A helical phenylalanine, with charged side chains nearby, marked the binding site on the target, a carbon-nitrogen hydrolase from Actinomycetes. All structures and outcomes described here came from computation, and none was measured.

Target sequence: MTTRVACCQIPLHIGDTTGNLTTATTAIEEAARDGAQIVVLPELASSGYVFADRAELESLAETRDGPAITAWANLAEAFDLTIVAGFPEAAGDKVYNSAAVVDPSGLRGVYRKAHLWDTENRVFDRADDLPLLLDTDHGRLGVMVCYDVEFPEWVRAVALQGADLLCAPVNWPLLPRPVGERPTELVRALAGAGMNRMATAVCDRAGTERGQDWIGGSVIVDADGYPMAIADFGTPGLITADVDLAESRIKQFNDNNDVHGDRRTDLYRRVGLLE

Starting minibinder, 65 residues: MRKIVGRPLTLEEKLERRKEYIQETADLIEDIRKNSDPNDPEAQAAIKKYQTRIEIAKEIQAKRA

Predicted structure:
Amino acid sequence: MTTRVACCQIPLHIGDTTGNLTTATTAIEEAARDGAQIVVLPELASSGYVFADRAELESLAETRDGPAITAWANLAEAFDLTIVAGFPEAAGDKVYNSAAVVDPSGLRGVYRKAHLWDTENRVFDRADDLPLLLDTDHGRLGVMVCYDVEFPEWVRAVALQGADLLCAPVNWPLLPRPVGERPTELVRALAGAGMNRMATAVCDRAGTERGQDWIGGSVIVDADGYPMAIADFGTPGLITADVDLAESRIKQFNDNNDVHGDRRTDLYRRVGLLE
Amino acid sequence: MRKIVGRPLTLEEKLERRKEYIQETADLIEDIRKNSDPNDPEAQAAIKKYQTRIEIAKEIQAKRA
Repeated sequence: MTTRVACCQIPLHIGDTTGNLTTATTAIEEAARDGAQIVVLPELASSGYVFADRAELESLAETRDGPAITAWANLAEAFDLTIVAGFPEAAGDKVYNSAAVVDPSGLRGVYRKAHLWDTENRVFDRADDLPLLLDTDHGRLGVMVCYDVEFPEWVRAVALQGADLLCAPVNWPLLPRPVGERPTELVRALAGAGMNRMATAVCDRAGTERGQDWIGGSVIVDADGYPMAIADFGTPGLITADVDLAESRIKQFNDNNDVHGDRRTDLYRRVGLLE
Repeated sequence: MRKIVGRPLTLEEKLERRKEYIQETADLIEDIRKNSDPNDPEAQAAIKKYQTRIEIAKEIQAKRA
């Protein structure tokens, strides 16, 4: 039995919350018509990413019952979707880089980015939350945001807690790389899936925002670490794949090896990786 | 406890809620038609938007039933 997973690689425009939600809605409608069951949107899909300062971020942040989550929950109900989407979350005097999970029942959970990137450290509050795990009709979802995926111990923690699919909204900045090389962010997403035997869906954005170009490298990866779908870099579009999420529950590489059971935590403590 | 917001729904619950969504959205379209100038571009765009959502929801209802 497979589950159709979609990533909506959409253009975002800083501060244009209404426009960004309209763009997301159109992409979600397309994904639903294509038969998607799980839909991933980019990091900060409601607001855009390149904030001028904390005041601008605060003006664009929403509570968990704000317009963005309300709109996504309504679509999830209408189309029988599970939607994972990034938004700037207002919580009292704090603002987090968050991802919401909505389904036909409404809001199921919110994950707050634990590892802030670059200028995010000046505008967002850092969260102390553990990875989000949610049981759904399609299996257990893990949720991370962008830079979180760059930490193997964090990705492994989600896999150890039984995630069948890691969903990661991202904004991957376009940086120079050697000719012919894949973006290292993509390579790490593939490796994380394969090293943990855990299917992974990463949703990047498109467009240019205040001079920042984005990779646009959305990818859906199977439990063996092979890409099932990759976006055309930088190009808006929908990618989909039919993923056998039950394969993520098989942690054996063979009859004699289990990537979870073979861990040597005794040795990891001795080298100072664990306490 | 759970308010619910966020508990998994059964198939029957999802089908019933989607049926209600379709009806409520159809009613919303009729309210717009009754209360707006038929040549108002905002009203026309809103109706088309809701019609598209109903079409997709009906397709999904048929697949999931």

The binder's N-terminal loop ran along target residues Pro104 to Arg108. Its first helix met the target's Glu77, Ala78 and Asp80, while its second covered the phenylalanine, Phe79, and reached the target's Glu29 and Arg33. Each variant was built on and compared with the current lead, initially this design.

According to the prediction, the I60W variant bound far worse than the current lead. Binder Ile60, in the second helix, had rested on target Phe79, and with tryptophan no reliable complex emerged. The indole was probably too bulky for the space.

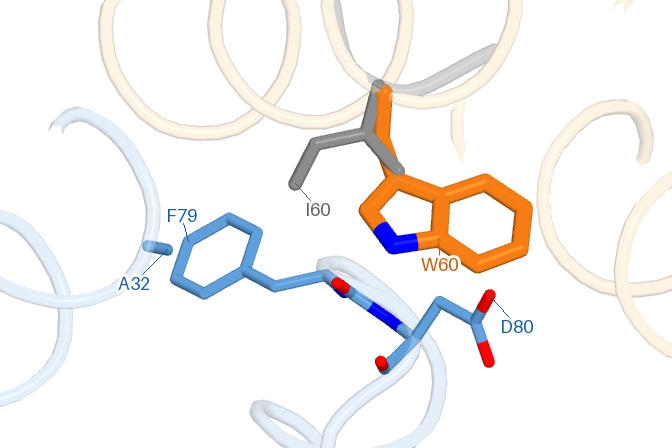
I60W laid onto the earlier pose, with the old side chain gray, the new one orange and target Ala32, Phe79 and Asp80 blue. In every panel, a dashed line is a polar contact in that particular model; some don't hold up in repeat predictions, and the text doesn't count them.

The V5S/R64F variant was predicted to engage the target less strongly, and its placement was uncertain. Binder Val5 had only grazed target Leu107, whereas binder Arg64 had formed a salt bridge with target Asp80. Phenylalanine cannot replace that charge pair, though either mutation could have contributed.

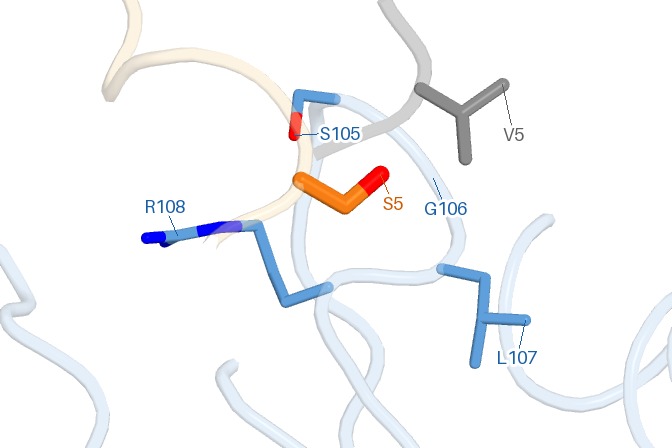
V5S laid onto the earlier pose, beside target Ser105 to Arg108.

Computed affinity for G6V showed a decline. Gly6, in the binder loop, had shared a backbone hydrogen bond with target Leu107, and the valine variant lacked a dependable pose. A branched side chain may have hindered a backbone shape or close approach that glycine allowed.

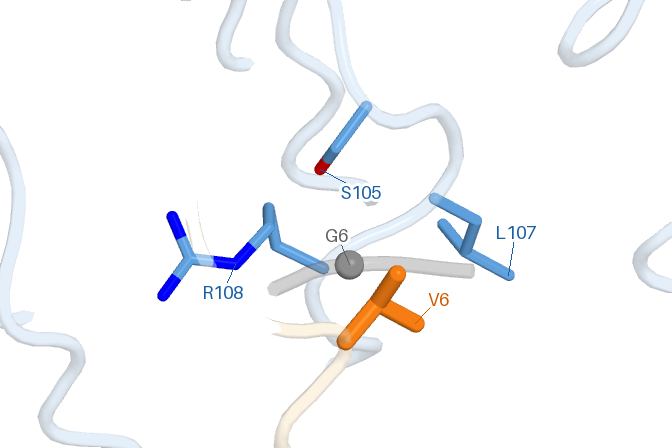
G6V near target Ser105, Leu107 and Arg108.

Where R53K was made, predicted affinity was roughly preserved. Lysine kept the second helix's salt bridge to target Glu29 but gave up arginine's packing against target Phe79, apparently at little cost. The mutation was not carried forward.

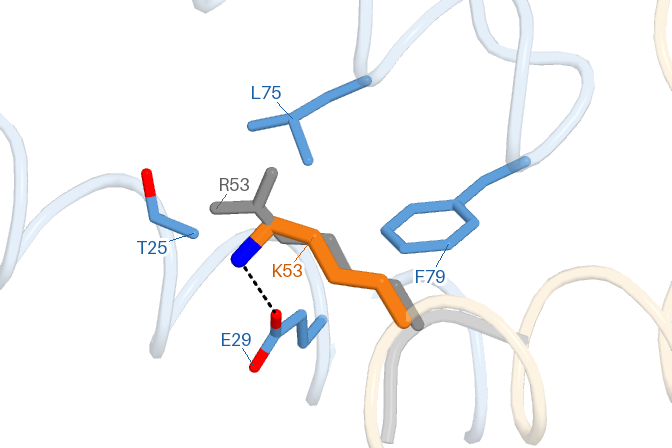
R53K among target Thr25, Glu29, Leu75 and Phe79.

Under A57Y, modelled affinity moved sharply downward. Binder Ala57, in the second helix, had lightly touched target Ala78 and Phe79, and the variant could not be placed reliably. Such light contact did not necessarily mean there was room for a ring.

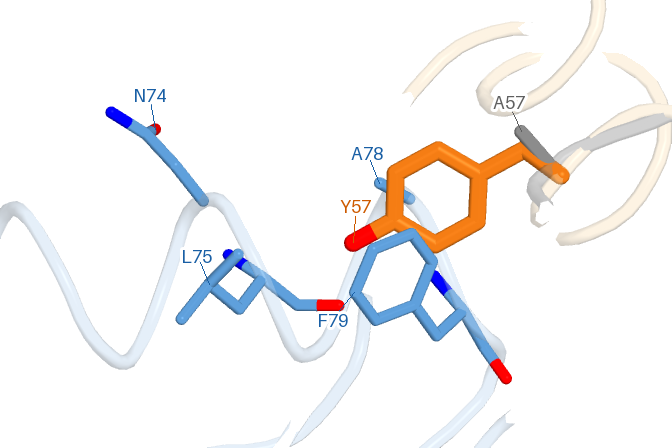
A57Y laid onto the earlier pose, facing target Asn74, Leu75, Ala78 and Phe79.

When L9F was applied, predicted binding went down. Leu9, in the binder loop, had nestled against target Pro104 and Ser105, but phenylalanine gave no clear binding mode. Both residues are hydrophobic, suggesting that size or shape mattered.

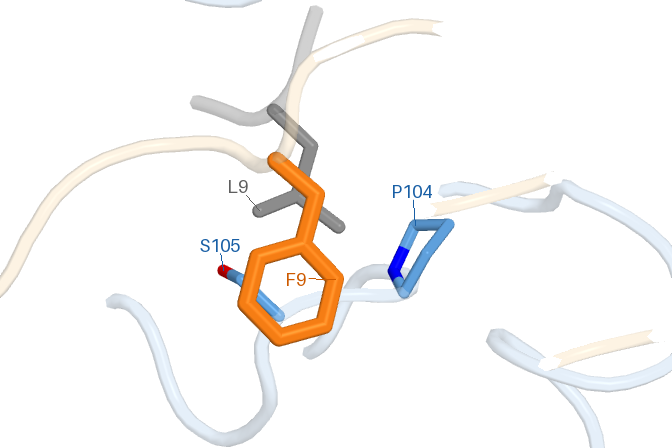
L9F beside target Pro104 and Ser105.

The R17K/R64E variant, according to the prediction, bound worse than the current lead, with no trustworthy pose. Binder Arg17 and Arg64 had formed salt bridges with target Glu77 and Asp80, respectively. Lysine has a shorter reach and glutamate could repel Asp80, but the two effects were not separated.

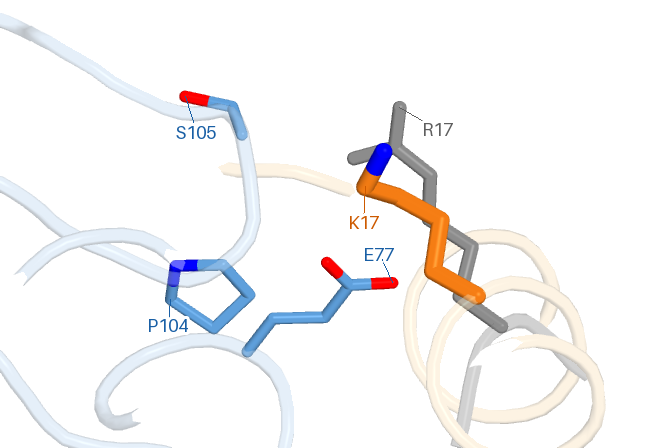
R17K near target Glu77, Pro104 and Ser105.

The G6Y/E59Y variant engaged the target less strongly in the model, and its contacts were unresolved. Binder Gly6 had bonded to the backbone of target Leu107, and binder Glu59 had paired with target Arg33. Crowding in the loop, loss of that salt bridge, or both could have been responsible.

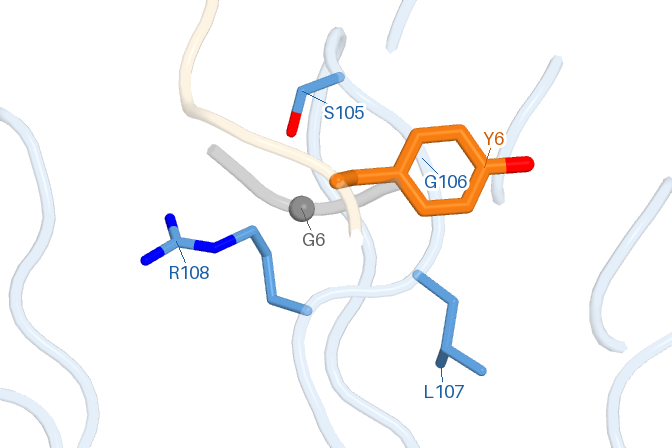
G6Y alongside target Ser105 to Arg108.

For A57V, the affinity prediction was a decline from the current lead. Binder Ala57's glancing contact with target Ala78 and Phe79 gave way to an uncertain pose. Together with the larger drop for tyrosine, this suggested a gap too tight even for valine.

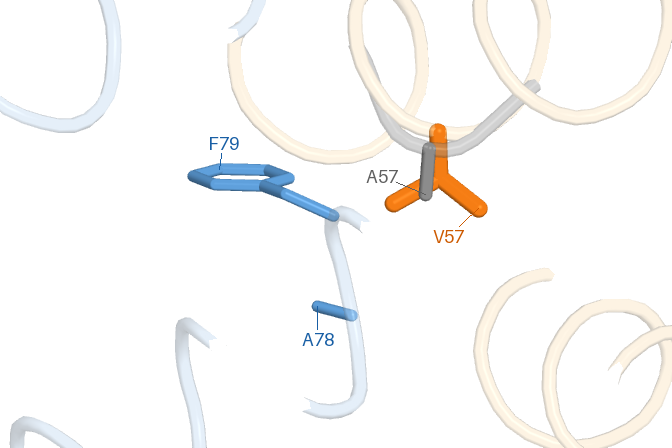
A57V facing target Ala78 and Phe79.

Where R53Q was made, predicted affinity climbed steeply, and this variant became the current lead. Binder Gln53 replaced the salt bridge to target Glu29 with a hydrogen bond and still lay against target Phe79. A shorter, neutral side chain may have suited this hydrophobic edge better than arginine or lysine, whose charges are costly to bury.

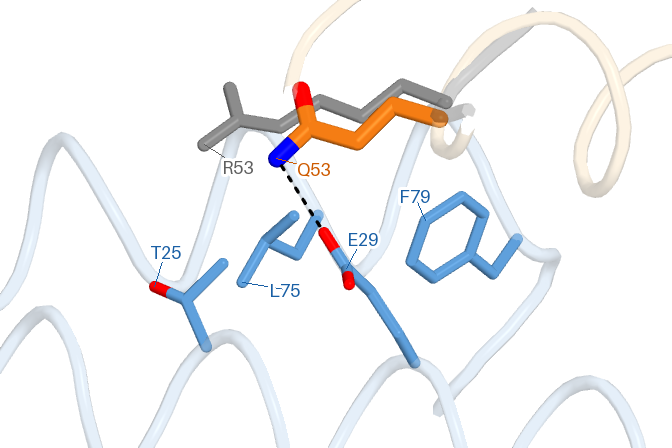
R53Q among target Thr25, Glu29, Leu75 and Phe79.

Under R18N, computed affinity fell a long way, and no convincing complex remained. In the current lead, Arg18 of the first helix had pressed against target Ala78 and hydrogen-bonded to the target backbone at Glu77 and Ala78. Asparagine was probably too short to do the same.

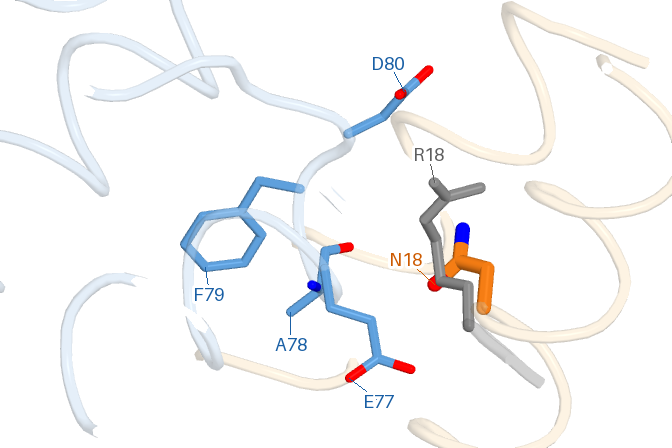
R18N near target Glu77, Ala78, Phe79 and Asp80.

With K49Q applied, predicted binding went up, and the mutation joined R53Q in the current lead. Lys49, in the binder's second helix, had only brushed target Glu29, whereas glutamine packed against target Thr25 and hydrogen-bonded to target Thr26. Binder Gln53 also gained contact with target Leu75. The neutral amide seemed well matched to the threonines.

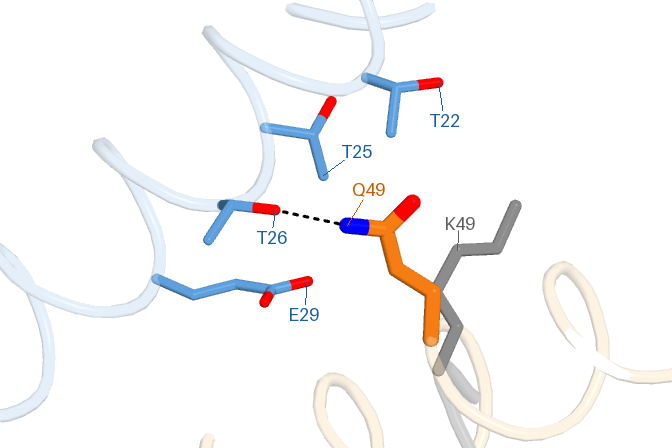
K49Q beside target Thr22, Thr25, Thr26 and Glu29.

According to the prediction, the I4Y variant bound about as well as the current lead. Ile4, in the binder loop, had skimmed target Ser105 to Leu107. Tyrosine settled against Ser105, but binder Arg17 lost its salt bridge to target Glu77, perhaps cancelling the gain. The mutation was not kept.

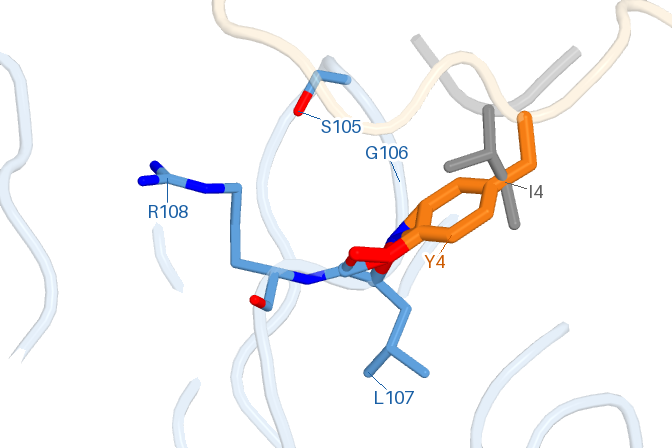
I4Y alongside target Ser105 to Arg108.

The R2K/V5S variant was predicted to engage the target less strongly. Binder Arg2 had packed and formed a salt bridge with target Glu77, while lysine held no lasting contact. Binder Val5 had by now shared a backbone hydrogen bond with target Ser105, while serine merely grazed target Leu107 and Arg108. Either loss could have loosened the loop.

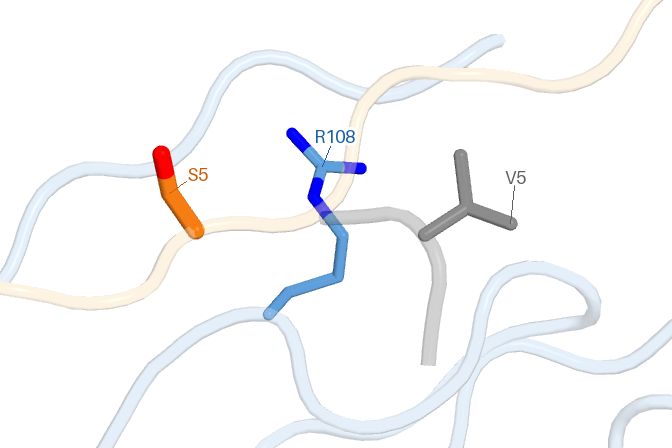
V5S near target Arg108, with the earlier binder laid onto the new pose.

Computed affinity for Q49Y showed a large decline. Binder Gln49 had contacted target Thr25 and Thr26, and the tyrosine variant had no well-defined placement. Its rigid ring probably could not fit where the slimmer amide had made a hydrogen bond.

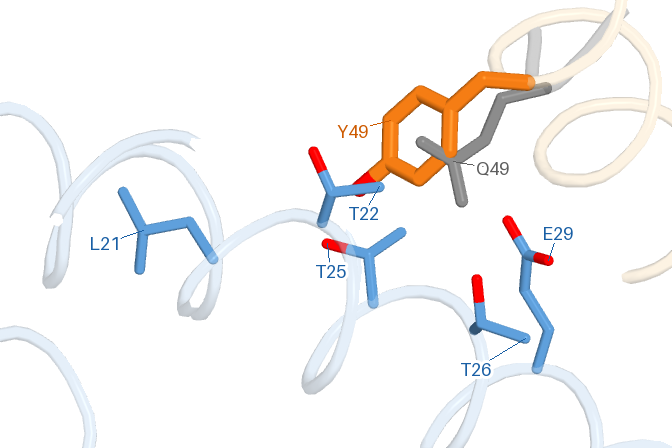
Q49Y laid onto the earlier pose, near target Thr22, Thr25, Thr26 and Glu29.

Where I4N and P8I were made together, predicted affinity climbed, and both entered the current lead. Unlike the loosely placed isoleucine, binder Asn4 lay against target Gly106 and Leu107 and hydrogen-bonded to the Leu107 backbone. Binder Ile8 rested on target Thr136, whereas proline had scarcely reached target Asp137. Either mutation, or both, may have anchored the loop more firmly.

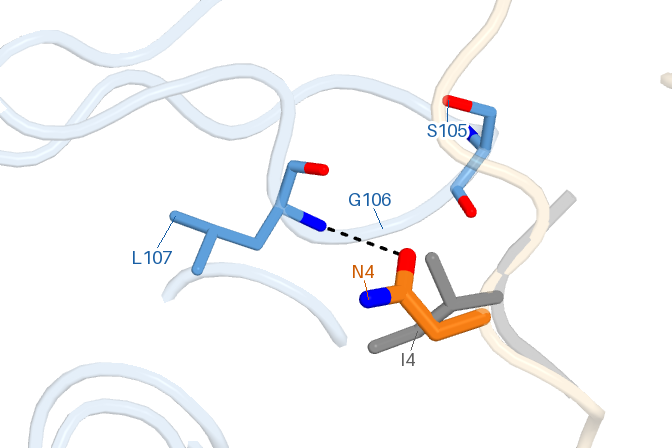
I4N beside target Ser105, Gly106 and Leu107.

Under G6L and I8Q, modelled affinity moved downward. Binder Gln8 kept the contact with target Thr136 and added a hydrogen bond to target Asp137, but binder Leu6 found no stable partner. Backbone hydrogen bonds to target Ser105 disappeared at binder positions 6 and 7, although Val5 gained one. The earlier G6V result pointed toward leucine as the cause, but I8Q was never tested alone.

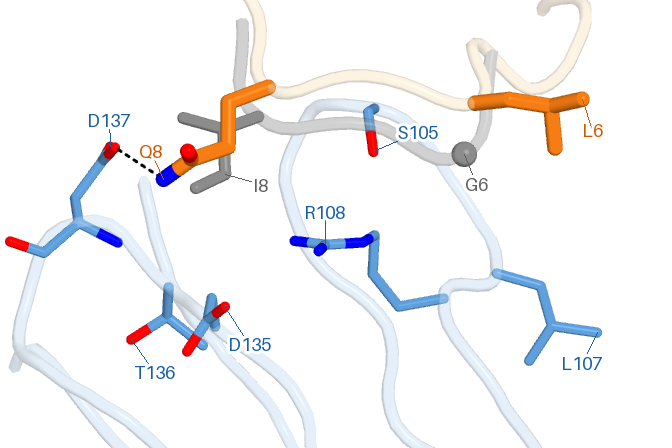
G6L and I8Q near target Ser105, Leu107, Thr136 and Asp137.

The best design carried I4N, P8I, K49Q and R53Q. It was predicted to bind far better than the start, with a confidently modelled interface.

Final sequence: MRKNVGRILTLEEKLERRKEYIQETADLIEDIRKNSDPNDPEAQAAIKQYQTQIEIAKEIQAKRA

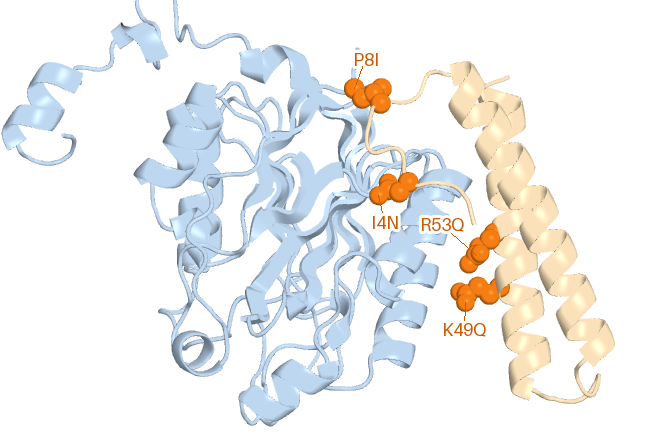
The final complex, with the target pale blue, the binder pale orange and side chains that differ from the start as orange spheres.

Around target Phe79, the predictions favored a close hydrophobic fit, supplied by binder Ile56, Ile60 and a small Ala57. Beside these, they preferred neutral glutamines at binder positions 49 and 53, hydrogen-bonding to target Thr26 and Glu29, and a long arginine at position 18 to reach the target backbone.

Complementary charges surrounded this core. Binder Arg2 and Arg17 met target Glu77, binder Lys14 and Arg64 met target Asp80, and binder Glu55 and Glu59 met target Arg33, although none of these pairs was tested alone. In the binder loop, the predictions favored Gly6, Leu9 and the combination of Asn4 with Ile8, along with backbone hydrogen bonds to target Ser105. They argued against larger residues at binder positions 6, 57 and 60, aromatic rings at 9 and 49, and a short side chain at 18.